The target is a universal stress protein from a Chloroflexota bacterium: MFKRILVCLDGSSLAEQILPYVTEQAKQFNSKVVLLQVITRSDAIIASMTATGDPLMMSSQVSFEKIESESEETKAYLSRIAKQMEDAGLDVEHVAIFDPLPGPAIVDHASENKVDLIAIATHGRSGLRRAISGSVADHVIRESHLPILLIRPRE

The starting binder is a nanobody, numbered sequentially along its chain: QVQLVETGGGLVQAGGSLRLSCAASGNISRIKLMGWFRQAPGKQRELVAAIHKRGSAVYADSVKGRFTISRDNTKGSVYLQMNSLKPEDTAVYYCAAASLYSTPGEMDYWGRGTQVTVSS

A model of the two together, with the target as the first chain:
Amino acid sequence: MFKRILVCLDGSSLAEQILPYVTEQAKQFNSKVVLLQVITRSDAIIASMTATGDPLMMSSQVSFEKIESESEETKAYLSRIAKQMEDAGLDVEHVAIFDPLPGPAIVDHASENKVDLIAIATHGRSGLRRAISGSVADHVIRESHLPILLIRPRE
Amino acid sequence: QVQLVETGGGLVQAGGSLRLSCAASGNISRIKLMGWFRQAPGKQRELVAAIHKRGSAVYADSVKGRFTISRDNTKGSVYLQMNSLKPEDTAVYYCAAASLYSTPGEMDYWGRGTQVTVSS
Repeated sequence: MFKRILVCLDGSSLAEQILPYVTEQAKQFNSKVVLLQVITRSDAIIASMTATGDPLMMSSQVSFEKIESESEETKAYLSRIAKQMEDAGLDVEHVAIFDPLPGPAIVDHASENKVDLIAIATHGRSGLRRAISGSVADHVIRESHLPILLIRPRE
Repeated sequence: QVQLVETGGGLVQAGGSLRLSCAASGNISRIKLMGWFRQAPGKQRELVAAIHKRGSAVYADSVKGRFTISRDNTKGSVYLQMNSLKPEDTAVYYCAAASLYSTPGEMDYWGRGTQVTVSS
């Protein structure tokens, strides 16, 4: 039970409030921890959704150089968190995923990687430009068909 | 175990257009990203464009506005429409694909490449 815990982060201190609870769960169940952050472009998604009323793969041309910069920053961030948890005795890996839809990305990753618990905050940062929002958490709860460790972070 | 086959390369005059196609076969169900890289003689391989299976695409700044990437998830195919071609676009173009843990710069599978030559 709870052999692989998927932890959803977005670089915010709000989402990070889940980490002590994950640490305790992983210690109790001797779990592998997978830290995940979805890299997305909200401006590209917004333009796609407003321009046609239907998602089109040609609706925006996002710079690879900017996405690559975000990827390097995300990997460095996740590596720091992973190191801290490894120093506490946990078995930790991390992954950065490029996907325009964070909720589906989390559910897909969990399904494809034998995840048996998803840990997620109800939101990360107010203003909703981050990977974790109320709609993302709601999607994961509704669609994952997995046990969820859910926190409401303190602001 | 993914195989990628490029077609559509060739010789074209500056200002012309060319459409590259790439067919993926094998265990393609987990492919998240497909895209195109290019390598000119004496230069490093560089990303041209990549597209997520959900339709989001990224482009090198040098090709934005001229090139369009598209994808057919049912066929496992990716396409690159190249318009307003310049001699600087002359390169071998490689189809690439990435699966589970991928960002656009991290491709797992590569095709053999197809030559594109743009004459002035």

The site centres on a target strand, V95 to F98, and the following loop, D99 to L101. Nearby target helices present hydrophobic F64 and I67, along with D108, H109 and E112. Every structure and effect described here comes from computer prediction, not measurement.

## Mutant 1

Q: What does A57T/L100Y, spanning CDR2 and CDR3, do?

A: It is predicted to destabilize the complex greatly. Binder A57 only grazes target M57 and V62, as L100 does target I97, H109 and E112. The bulkier pair has no reliable placement, and neither replacement can be blamed alone.

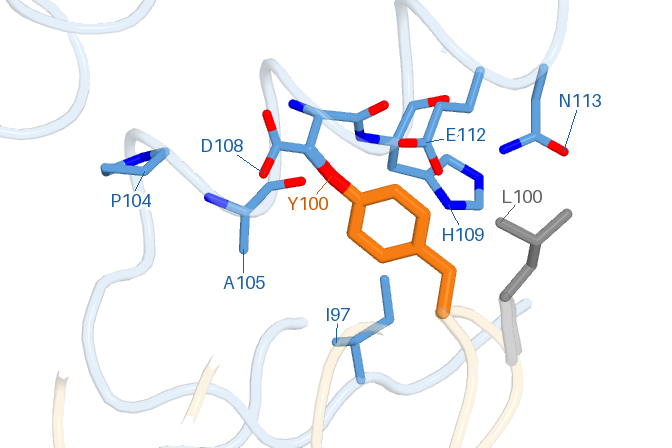
L100Y near target I97, H109 and E112, with the old side chain gray, the new orange and target residues blue. In every panel, a dashed line is a polar contact in that particular model; a bond that most other predictions lack is treated as absent in the text.

## Mutant 2

Q: What if S56A removes a hydroxyl from CDR2?

A: Strong destabilization is predicted. Binder S56 rests against target P100, and with alanine the binding mode becomes uncertain. That contact does not explain the loss.

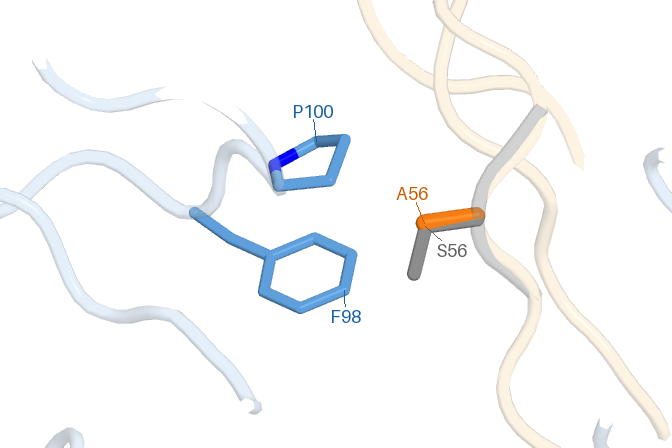
S56A, overlaid on the earlier pose, beside target F98 and P100.

## Mutant 3

Q: How does A57S/T103Y fare?

A: The pair is predicted to destabilize the complex severely. T103 in CDR3 lies against target S71, where tyrosine may be too large, but the mutant's structure is too uncertain to tell.

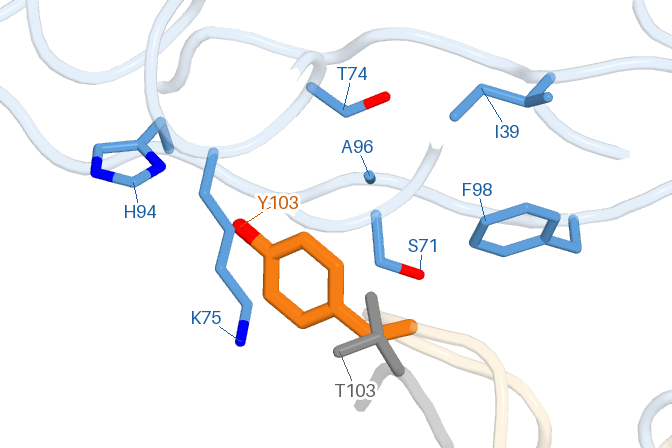
T103Y near target S71, K75 and A96.

## Mutant 4

Q: What about S56A/G105S, in CDR2 and CDR3?

A: This is predicted to stabilize the complex and becomes the best design so far. Binder A56 still meets target P100. Where G105 only brushed target F64, S105 packs against it and hydrogen-bonds to target E68 through both backbone and side chain. Since S56A alone was unfavorable, G105S appears to drive the gain, even though binder K32 loses its salt bridge to target D108 and binder V58 loses some packing.

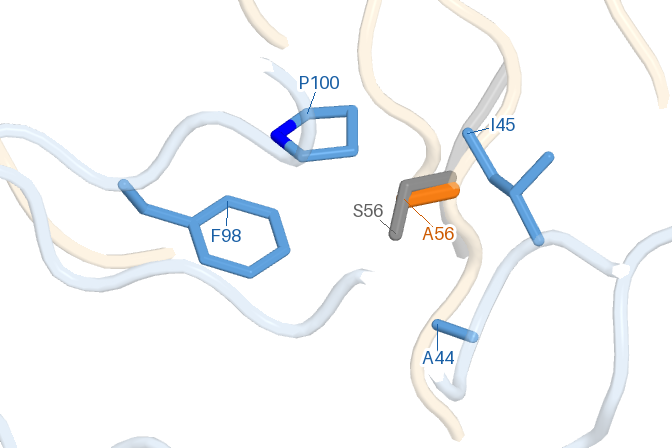
S56A near target A44, I45, F98 and P100.

## Mutant 5

Q: How does an aromatic ring, A56Y, affect that design?

A: It is predicted to destabilize the complex sharply. Tyrosine keeps alanine's contact with target P100 and also reaches L101. Added contact need not help: this spot may simply suit a small residue.

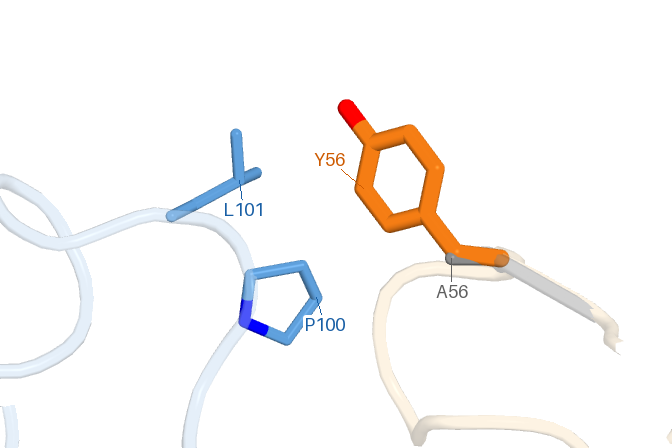
A56Y beside target P100 and L101, with the old binder overlaid on the new pose.

## Mutant 6

Q: What follows from A56T/T103K?

A: A large destabilization is predicted, with no dependable binding mode. Branching beside target P100 or a long, charged side chain in CDR3 could be responsible.

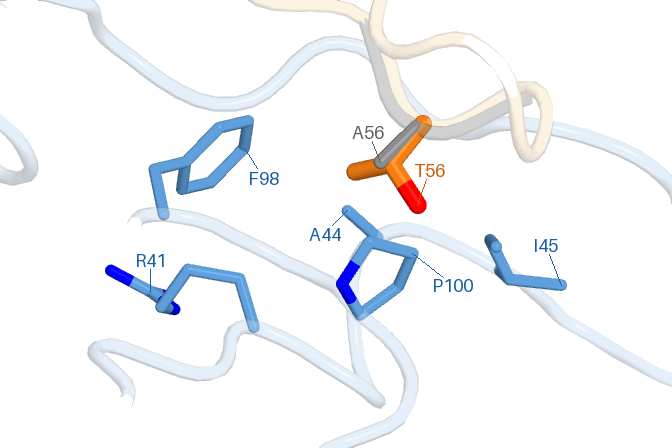
A56T, overlaid on the earlier pose, near target F98 and P100.

## Mutant 7

Q: What does R54K/L100E do?

A: It is predicted to destabilize the complex heavily. R54 in CDR2 lies along target D99, P100, L101 and P104, forming salt bridges with D99 and D108. Lysine may not span both acids, and glutamate adds negative charge near an acidic helix. Both ideas are tentative, since the mutant cannot be placed reliably.

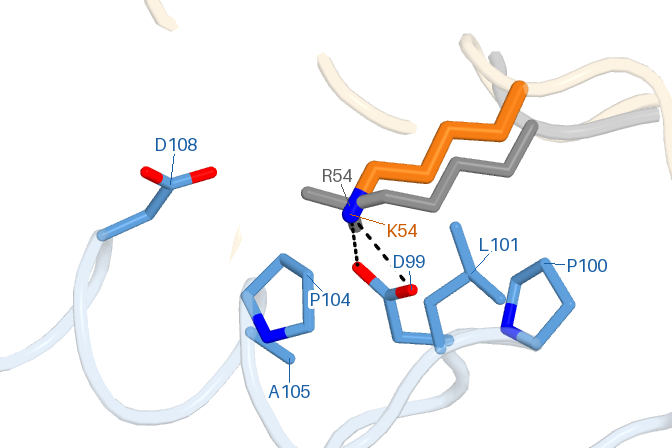
R54K near target D99, L101 and D108.

## Mutant 8

Q: And the neutral pair R54Q/L100Q?

A: Again the prediction is strong destabilization, with an uncertain pose. Glutamine cannot form R54's salt bridges, plausibly a greater loss than L100's faint contact with target V95 and N113.

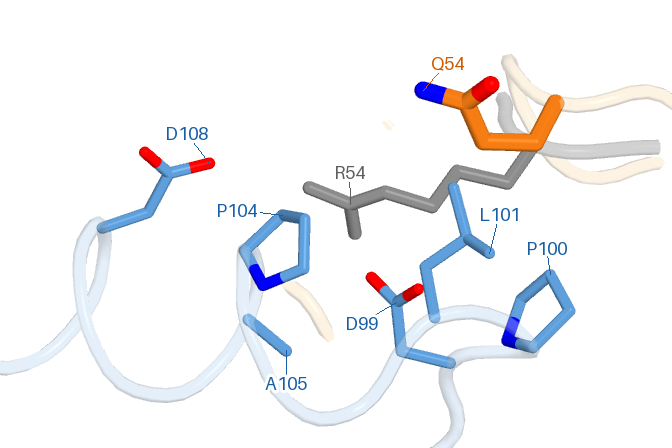
R54Q near target D99, P100 and D108.

## Mutant 9

Q: How does S105N compare?

A: This replacement is predicted to destabilize the complex greatly. Asparagine retains a side-chain hydrogen bond to target E68, but loses the backbone bond and the packing against target F64, although binder V58 regains contact there. The shorter serine seems to fit more closely.

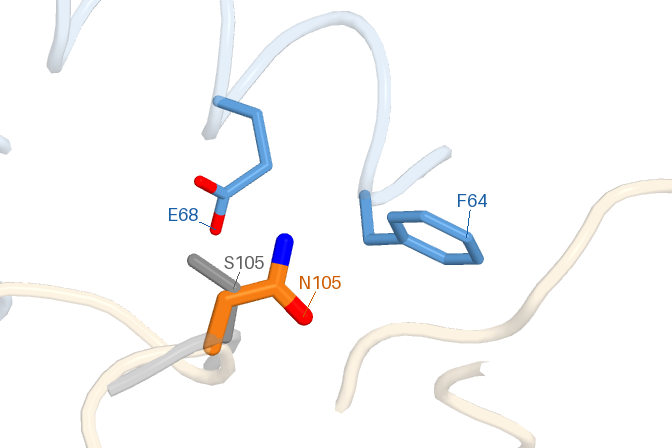
S105N beside target F64 and E68.

## Mutant 10

Q: What happens with R54I/Y59V, both in CDR2?

A: Severe destabilization is predicted, and no clear pose emerges. Isoleucine removes R54's charge. Binder Y59 leans on target Q61 and pairs its backbone with target V62 and F64, an arrangement valine might disturb.

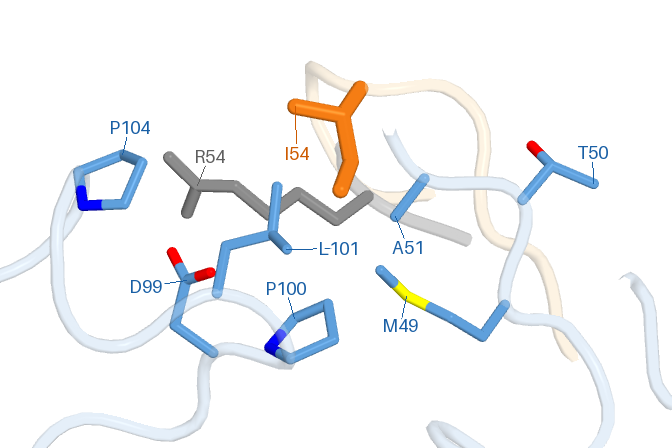
R54I near target D99, P100 and L101.

## Mutant 11

Q: Where does R54K/A56F lead?

A: It is predicted to destabilize the complex strongly, leaving its geometry in doubt. Losing arginine's forked group and adding a ring by target P100 both echo earlier setbacks, but their shares cannot be separated.

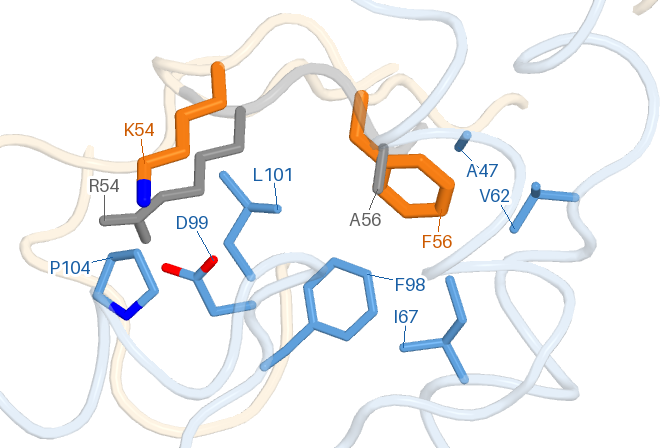
R54K/A56F near target F98, D99 and L101.

## Mutant 12

Q: What happens with L100R/S102G, both in CDR3?

A: The pair is predicted to stabilize the complex greatly and is carried forward. L100 hardly touched the target, and R100 makes no lasting contact. G102 gives up serine's packing on target A96 but keeps the backbone hydrogen bond to target F98. Binder A56 and V58 now pack against F98, and V58 against target F64, while binder R30 loses a hydrogen bond to target E112. Glycine may let the loop settle, and arginine may complement the acidic surface.

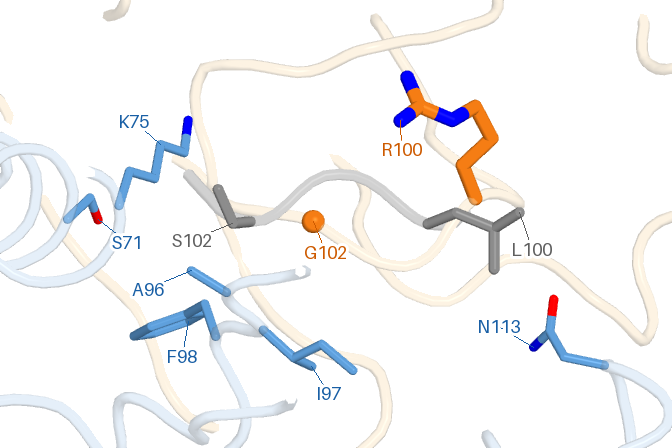
L100R/S102G near target A96, F98 and N113.

## Mutant 13

Q: What does Y101Q, between those positions, do?

A: Stabilization is predicted, making this the best design so far. Tyrosine packed against target I97, D108, H109 and E112, hydrogen-bonding to E112 and the D108 backbone. Glutamine keeps I97 and H109, and bonds to the H109 side chain and the backbone of target A105 and H109. Its slim amide apparently matches this helix better.

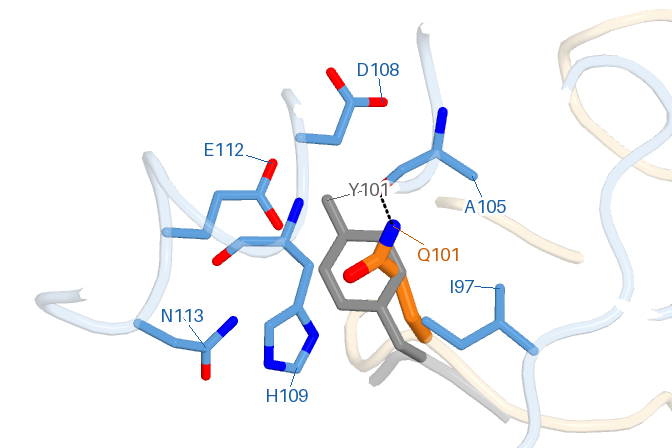
Y101Q near target I97, A105 and H109.

## Mutant 14

Q: How does the hydrophobic pair R54I/Q101L fare?

A: It is predicted to destabilize the complex severely, with no trustworthy placement. Neither new side chain can supply the old salt bridges or hydrogen bonds, a likely reason for the loss.

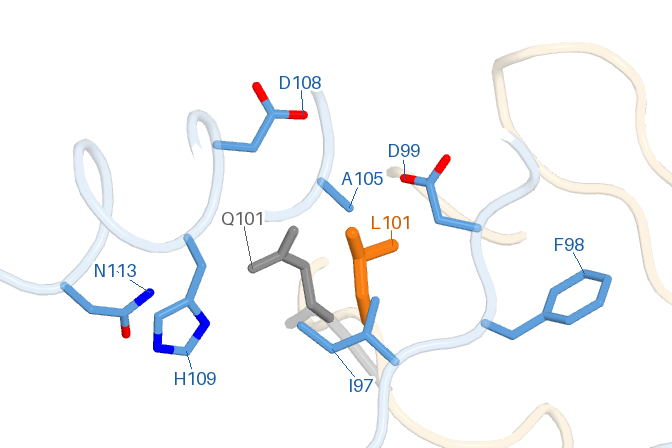
Q101L, overlaid on the earlier pose, near target I97, A105 and H109.

## Mutant 15

Q: What if Q101Y/G102S restores two starting residues?

A: A large destabilization is predicted. Tyrosine touches target I97 and H109 without glutamine's hydrogen bonds. Serine preserves the backbone bond to target F98, but binder T103 loses contact with target A96. The drop exceeds the earlier gain from Y101Q, suggesting that glycine matters too.

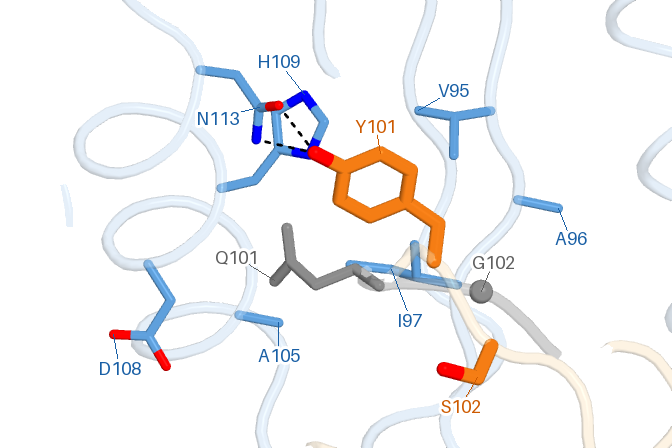
Q101Y/G102S near target A96, I97 and H109.

## Mutant 16

Q: What does G102I do alone?

A: It is predicted to destabilize the complex greatly. Isoleucine keeps the backbone bond to target F98 and adds packing on V95 and A96, but binder Q101 loses its bond to target A105 and its packing and side-chain bond with H109. Bulk here appears to displace its neighbor.

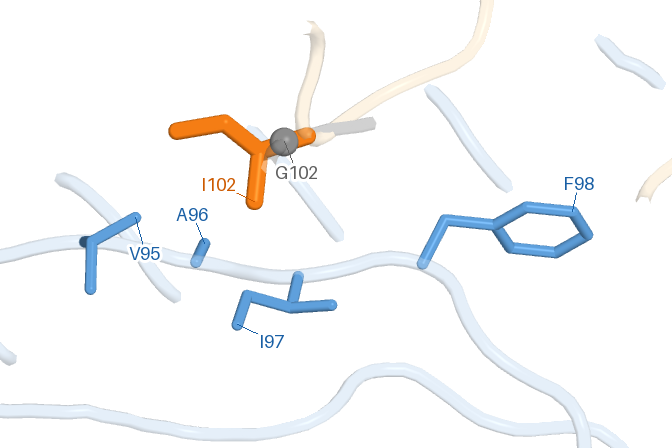
G102I beside target V95, A96, I97 and F98.

## What this target wants

The overall best design, S56A/L100R/Y101Q/S102G/G105S, is predicted to form a far more stable complex than the start: QVQLVETGGGLVQAGGSLRLSCAASGNISRIKLMGWFRQAPGKQRELVAAIHKRGAAVYADSVKGRFTISRDNTKGSVYLQMNSLKPEDTAVYYCAAASRQGTPSEMDYWGRGTQVTVSS

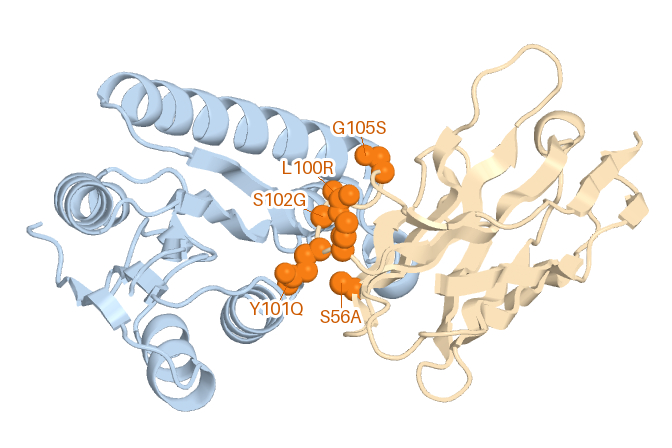
The final complex, target pale blue and binder pale orange, with side chains that differ from the start as orange spheres.

The predictions favor hydrophobic cover for target F64 and F98, supplied by binder L33, L47, V58 and P104, together with backbone pairing through binder Y59 and G102. The favored design also matches charges: binder R30, K32, K53 and R54 meet the target's acidic D99, D108 and E112, while binder E106 meets target K75.

In CDR3, the predictions prefer a hydrogen-bonding glutamine at 101, glycine at 102 and a compact serine at 105, which in the final model packs on target F64 without the earlier E68 bonds. They argue against added bulk at binder positions 56, 102 and 105, even when it brings new contacts. They also favor keeping R54, though it is only ever replaced alongside another residue.